A tryptophan on a loop is the standout residue of this site, with several binder side chains gathered around it. The target is a bacterial DUF2203 domain-containing protein, and the binder is a 94-residue helical minibinder. All structures and outcomes here are computer predictions, not measurements.

Target: MTIETKYFTPLEACNTLPLVKKIVKDILDTSREMKLLADDFGVKDINNNPRLRKMADEINGFISELEEIGCFYKDWNFTIGLVDFPAVIDNREVMLCWKSDEDDIKFYHDIDSGYSGRKPIPEEYLNS

Starting binder: MINVEEFKDEIKEEMKKVLKESAPIQALFFRILLEFLYDEMKEVDEDLGSFFKRWDEKLEEVLESPKPEEYIKDLIETFMKDLDELVEKKEEKQ

Backbone model:
């Protein structure tokens, strides 16, 4: 019953990144539209507005698409976009970490430290 | 100009529906709600405006933590409880 974690090499994550970039753009565009639309409605309309409802369902779908690929959307502020890819470096489980304004995947962090604990991926791992 | 008790009840009703969503969507709707409520109240009722601003800051702290999925539901539930207490205190001073 446990969902099996896919582990990426940095090269595999980079090869996946064009698809991930498209999905993250869809997430950010949809959430931005939701925020703009919500300015026009009151509290009661958040759950009753069919456009807001549809956009929330779309974002859930996009997040699920990333999970089917094996990676995780981590920017729940929906501002810049962050994606973690499970990986192994030096026999430790880590997350390769991509922020949407970065052209490539160059950073990782420990499982329990998050974005603020980002370190550069050592060059010997970038082509593996 | 606003009925504070009805306002509180509307907010709580919407947040209870939000709690049925996935954790990322809970966070998204809570942020949208807090920002809307702050903008609505900041010049109408200073206590409510400051309250929503503080909760927006608390949400930011949770979302920047390593595992926000472990805290977002409790954060929303605490928000609703603290909103009840704020409204109760305002009515006691009338």
């Amino acid at each position: 019953m446990t969902i099996e974690t896919k582990y990426f090499t940095p090269l595999e994550a980079c090869n996946t990144l064009p698809l991930v970039k498209k999905i993250v753009k869809d997430i950010l565009d949809t959430s931005r539209e939701m925020k703009l639309l919500a300015d026009d409605f009151g509290v009661k309309d958040i759950n009753n507005n069919p456009r807001l409802r549809k956009m929330a369902d779309e974002i859930n779908g996009f997040i699920s698409e990333l999970e089917e690929i094996g990676c995780f959307y981590k920017d729940w502020n929906f501002t810049i976009g962050l994606v973690d890819f499970p990986a192994v470096i030096d026999n430790r489980e880590v997350m390769l970490c991509w922020k949407s304004d970065e052209d490539d995947i160059k950073f990782y962090h420990d499982i329990d430290s998050g974005y603020s604990g980002r370190k550069p991926i050592p060059e010997e791992y970038l082509n593996s | 100009m606003i009925n504070v008790e009805e306002f509180k009840d509307e907010i709580k009703e919407e947040m209870k529906k939000v709690l049925k969503e996935s954790a990322p969507i809970q966070a998204l709707f809570f942020r949208i709600l807090l920002e809307f409520l702050y903008d609505e109240m900041k010049e109408v009722d200073e206590d409510l405006g400051s309250f929503f601003k503080r909760w927006d800051e608390k949400l930011e702290e949770v979302l920047e933590s390593p595992k926000p999925e472990e805290y977002i539901k409790d954060l929303i539930e605490t928000f609703m409880k603290d909103l009840d207490e704020l409204v109760e205190k305002k009515e006691e001073k009338q």

The binder's second helix runs from that tryptophan, target Trp76, across a hydrophobic patch formed by target Met34, Ala56, Ile59 and Phe78. Its first helix meets the target around Val43 to Asn47. Each round mutates the best design so far and is compared with it.

Round one changes glutamate 14 to asparagine and leucine 37 to alanine, and predicted binding is essentially unchanged. In helix 1, Asn14 trades glutamate's hydrogen bonds to target Asn47 for bonds to the nearby target backbone. Leu37, in helix 2, only grazed target Val43, so it probably had little to lose.

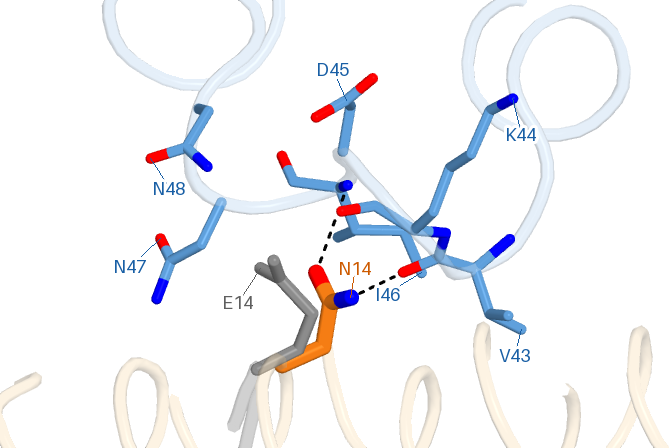
Glutamate 14 to asparagine beside target Val43 to Asn48, with the old side chain gray, the new one orange and target residues blue. Here and below, any dashes link polar atoms that lie close in one sampled model; the text goes by what most predictions agree on, which may be fewer bonds.

Next come glutamate 14 to leucine and leucine 37 to isoleucine, which are predicted to be tolerated. Leu14 rests on target Ile46 and Asn47 without hydrogen bonding, and Ile37 reaches target Val43. Binder Phe29 and Leu33 lose packing nearby, possibly offsetting this.

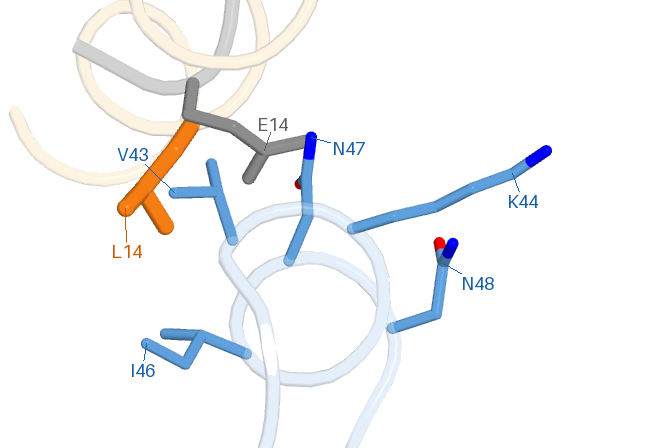
Glutamate 14 to leucine near target Ile46 and Asn47.

With valine 18 to leucine and isoleucine 25 to valine, the design ranks lower. Position 18 hardly meets the target either way. Ile25, in helix 2, covers target Ala56, Ile59 and Asn60, whereas valine, one carbon smaller, keeps only Ala56. That lost packing is the likelier cause.

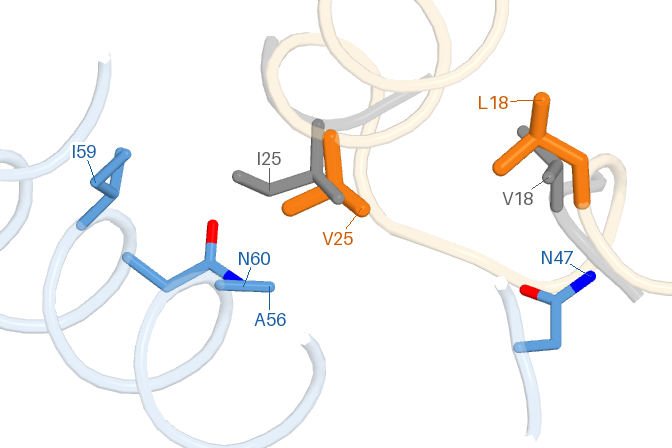
Isoleucine 25 to valine and valine 18 to leucine, with target Asn47, Ala56, Ile59 and Asn60.

Glutamate 14 to glutamine with isoleucine 32 to leucine comes out ahead in the prediction. Glutamine's amide can donate hydrogen bonds, unlike a charged carboxylate, and it binds the backbone of target Lys44 and Ile46. In helix 2, Leu32 keeps target Lys35 but leaves Met34. Neither mutation can take sole credit, and both are carried forward.

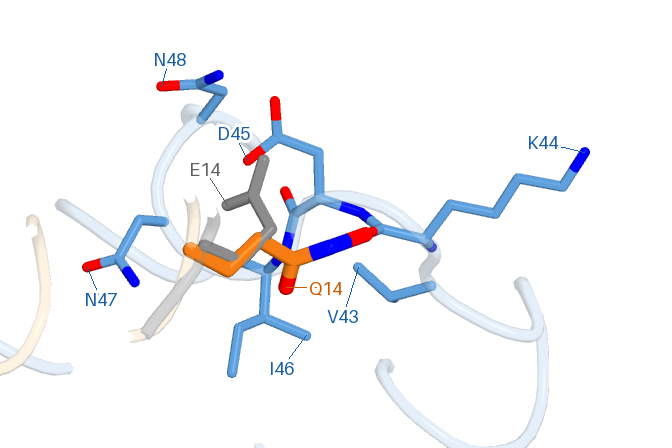
Glutamate 14 to glutamine beside target Lys44, Asp45, Ile46 and Asn47.

Serine 22 to leucine plus proline 24 to isoleucine ranks far worse. Ser22, in the loop before helix 2, hydrogen-bonded to target Asn60, while Pro24 nestled against target Ile63 and Trp76. All these contacts vanish and the binder shifts, suggesting that this turn helps position it.

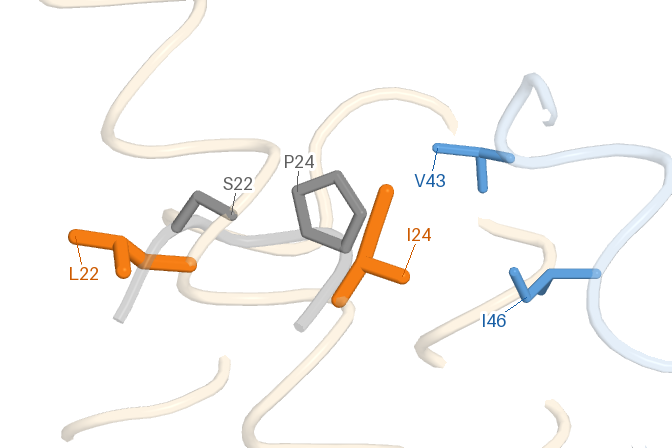
Proline 24 to isoleucine and serine 22 to leucine, with the old binder overlaid on the new pose and target Val43 and Ile46 drawn.

After leucine 63 to phenylalanine and glutamate 69 to tryptophan, predicted binding is reduced. Phe63, in helix 3, touches target Trp76 and Asn77 just as leucine did. Trp69, in helix 4, still meets target Trp76 but forfeits a salt bridge to target Lys74. Extra aromatic surface may be poor compensation on this polar loop.

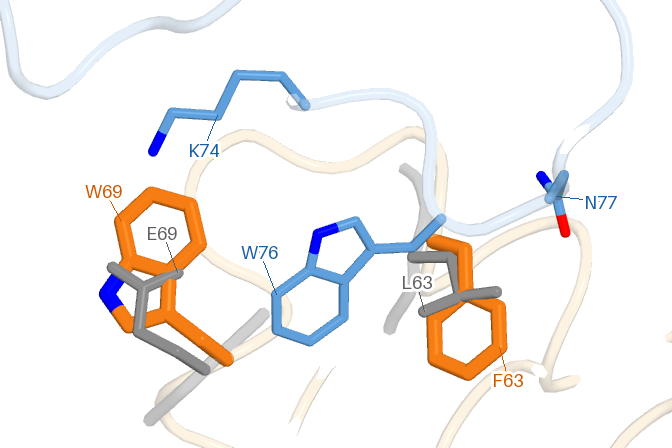
Leucine 63 to phenylalanine and glutamate 69 to tryptophan around target Lys74, Trp76 and Asn77.

Leucine 28 to glutamine and arginine 31 to methionine, both in helix 2, are predicted to be very damaging. Gln28 hydrogen-bonds to target Ser31, but puts a polar amide against target Met34 and Phe78, where leucine is a natural match. Met31 loses arginine's hydrogen bond to target Asn77. Either could be costly.

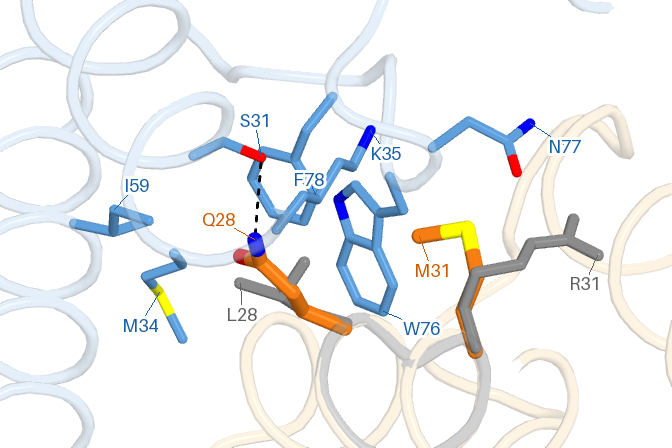
Leucine 28 to glutamine and arginine 31 to methionine, with target Ser31, Met34, Asn77 and Phe78.

The round with leucine 33 to tyrosine and proline 68 to tryptophan falls far behind in the prediction. Leu33, in helix 2, only brushed target Ile46. Tyrosine adds packing and bonds to the backbone of target Val43 and Asn47, but binder Gln14 loses its bonds to the target backbone. In helix 4, Trp68 lies on target Trp76 as proline did. The contacts alone don't explain so large a drop.

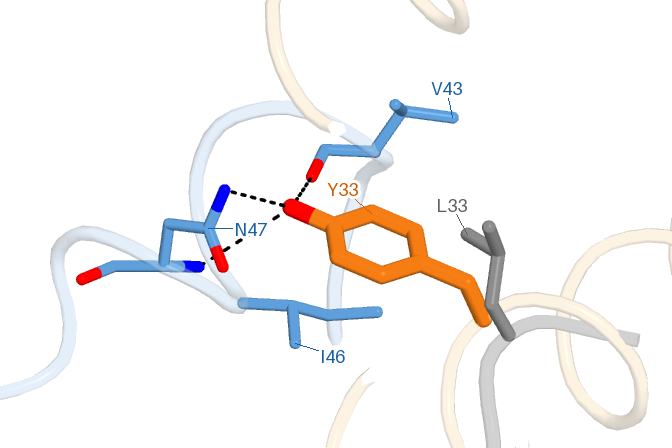
Leucine 33 to tyrosine against target Val43, Ile46 and Asn47.

Glutamine 14 to asparagine with proline 68 to leucine ranks much lower. The shorter Asn14 no longer bonds to the backbone of target Lys44 and Ile46. Leu68 keeps proline's contact with target Trp76, so any harm there is not evident from the contacts.

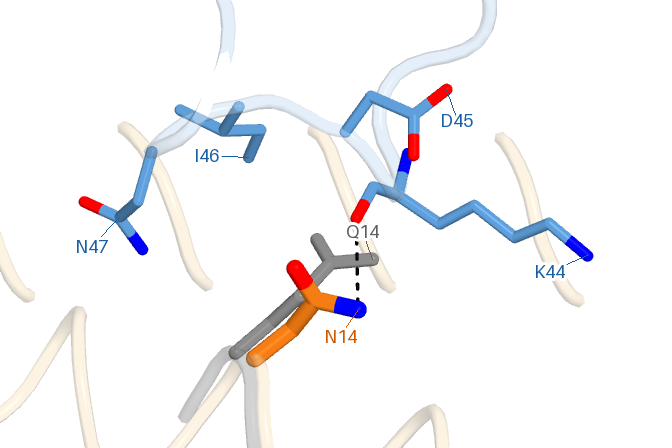
Glutamine 14 to asparagine beside target Lys44 to Asn47.

Lysine 17 to histidine and glutamate 21 to arginine leave predicted binding about the same. His17, in helix 1, stays on target Asn47 but drops a hydrogen bond to target Asn48. Reversing the charge at loop position 21 replaces a salt bridge to target Arg53 with one to target Asp57, which may balance the repulsion between the arginines.

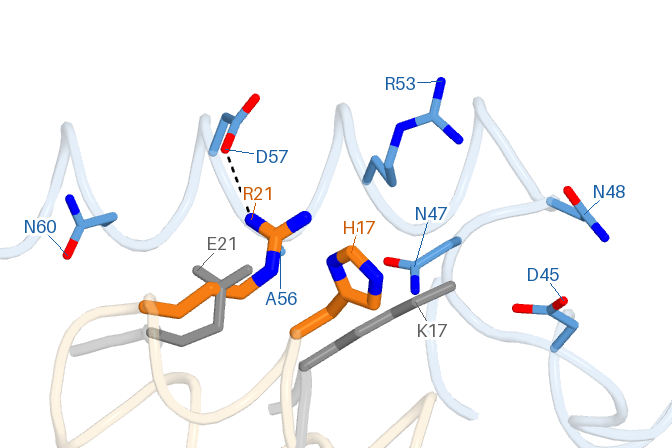
Glutamate 21 to arginine and lysine 17 to histidine, with target Asn47, Asn48, Arg53 and Asp57.

For leucine 28 to tyrosine and proline 66 to asparagine, the design ranks worse. Tyr28 keeps target Met34 and Phe78 and bonds to the backbone of target Ser31, though its polar tip may suit this patch less than leucine does. Asn66 gains a bond to the backbone of target Ile111, but gives up target Ser113 and proline's stiffening of the binder loop.

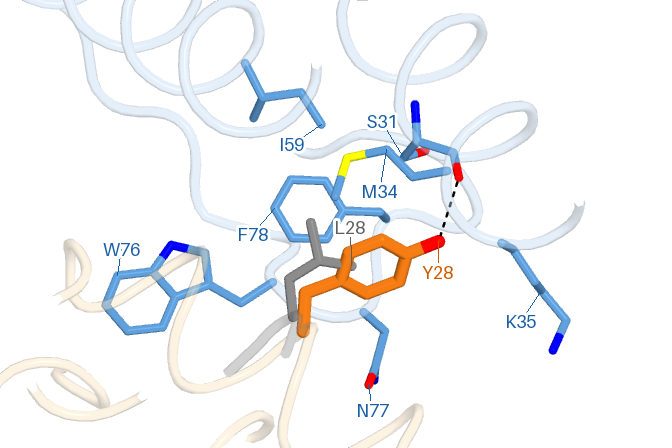
Leucine 28 to tyrosine among target Ser31, Met34 and Phe78.

Proline 24 to lysine together with isoleucine 25 to valine sharply reduces predicted binding. Lys24 retains target Ile63 and Trp76 and adds Tyr73 and Phe78, but a flexible, charged side chain probably fits these hydrophobic neighbors poorly. Val25 again loses target Ile59 and Asn60.

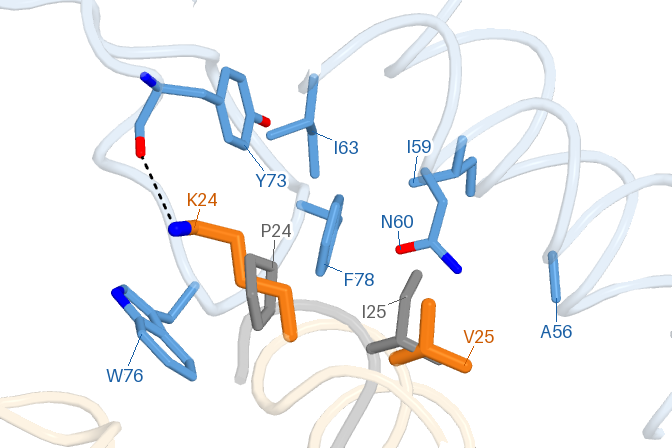
Proline 24 to lysine and isoleucine 25 to valine, with target Ala56, Ile59, Ile63, Tyr73 and Trp76.

Glutamine 14 to asparagine, now with isoleucine 25 to leucine, ranks about level. Leu25 preserves isoleucine's packing on target Ala56, Ile59 and Asn60. Asn14 scarcely reaches the target, apparently at little cost, which points toward Leu68 as the trouble in its earlier pairing.

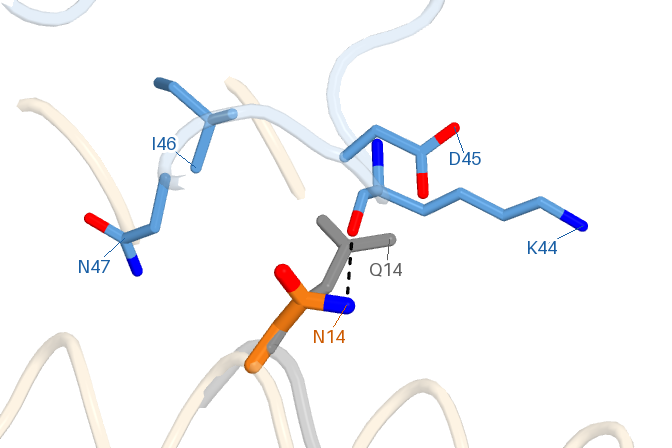
Glutamine 14 to asparagine near target Lys44, Ile46 and Asn47.

The prediction hardly moves with glutamate 21 to aspartate and phenylalanine 29 to valine. Asp21 preserves the salt bridge to target Arg53. In helix 2, Val29 loses most of the ring's packing on target Met34, Ile46 and Ala56, though binder Leu32 picks up Met34. The ring seems less important than its contacts imply.

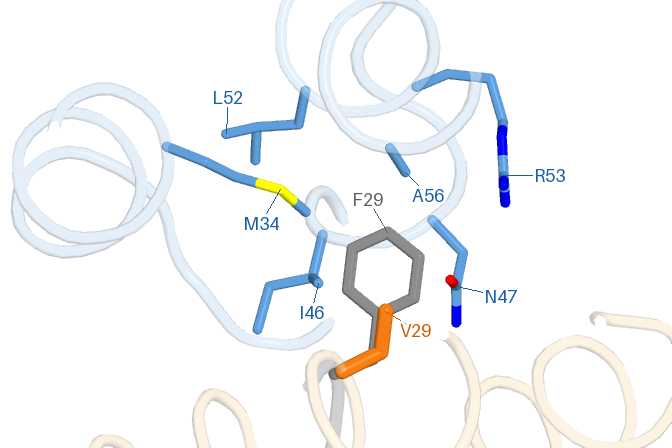
Phenylalanine 29 to valine facing target Met34, Ile46 and Ala56.

Lysine 17 to tryptophan and isoleucine 25 to tryptophan come out far behind in the prediction. Trp17 exchanges the hydrogen bond to target Asn48 for packing on target Arg53. Trp25 leaves target Ile59 and Asn60 for Met34, which binder Phe29 no longer touches. The indole is plausibly too large for isoleucine's slot.

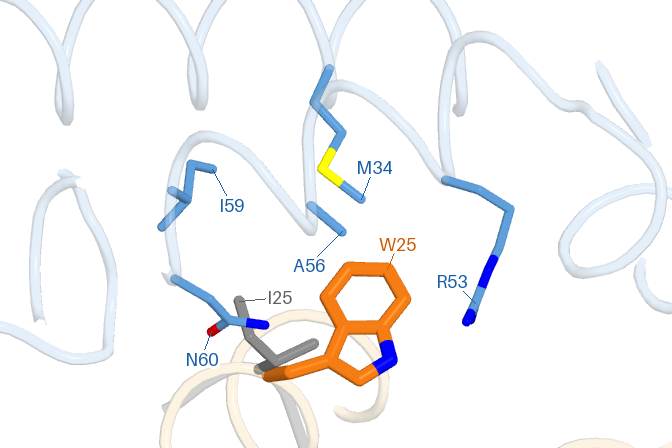
Isoleucine 25 to tryptophan among target Met34, Ala56, Ile59 and Asn60.

Alanine 23 to glycine with phenylalanine 29 to tyrosine is predicted to be neutral. At the start of helix 2, Gly23 gives up most of alanine's contact with target Trp76. Tyr29 keeps target Met34 and Ile46 but loses Ala56. Both positions appear forgiving.

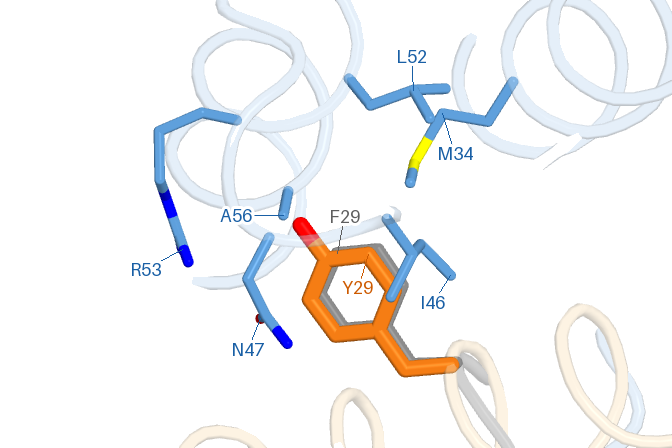
Phenylalanine 29 to tyrosine near target Met34, Ile46 and Ala56.

Leucine 63 to asparagine and proline 68 to glutamine improve predicted binding. The old side chains simply packed against the target's tryptophan loop. Asn63 now hydrogen-bonds to target Asp75 and the Trp76 backbone, while Gln68 bonds to target Lys74, including its backbone, and still rests on Trp76. Binder Glu60 and Glu64 gain bonds to target Asn77 and Ser116. Amides seem to satisfy polar groups that hydrophobic side chains cannot, though the two mutations' shares are unknown. Both are kept.

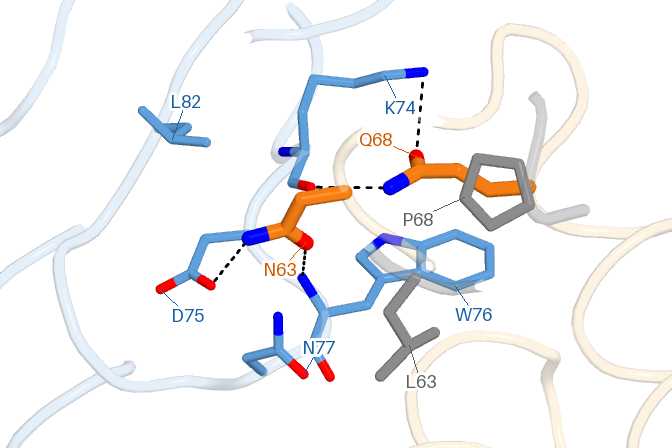
Leucine 63 to asparagine and proline 68 to glutamine around target Lys74, Asp75, Trp76 and Leu82.

That makes it the best design overall, carrying Gln14, Leu32, Asn63 and Gln68. It ranks above the start, with a confidently predicted interface.

Final binder: MINVEEFKDEIKEQMKKVLKESAPIQALFFRLLLEFLYDEMKEVDEDLGSFFKRWDEKLEEVNESPKQEEYIKDLIETFMKDLDELVEKKEEKQ

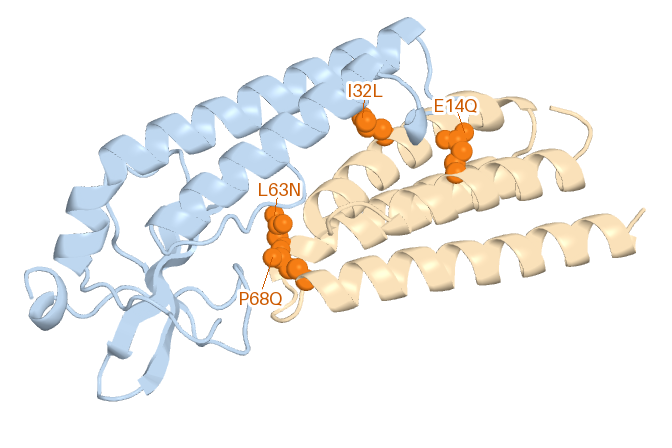
The final complex, with the target pale blue, the binder pale orange and side chains that differ from the start as orange spheres.

Since mutations came in pairs, the lessons for single positions are inferences. The predictions favor a compact hydrophobic center on the binder: Pro24 against target Ile63 and Trp76, isoleucine or leucine at 25 over target Ala56 and Ile59, and Leu28 on target Met34 and Phe78. Ser22 and Arg31, bonded to target Asn60 and Asn77, look worth keeping. Along the target's tryptophan loop, the predictions favor amides at binder positions 63 and 68. Gln14 with Leu32 is also favored, although 14 is fairly permissive, as are 21, 23, 29 and 37. They disfavor shrinking or greatly enlarging 25, placing polar groups at 24 or 28, and adding hydrophobic bulk around target Trp76, especially at 68.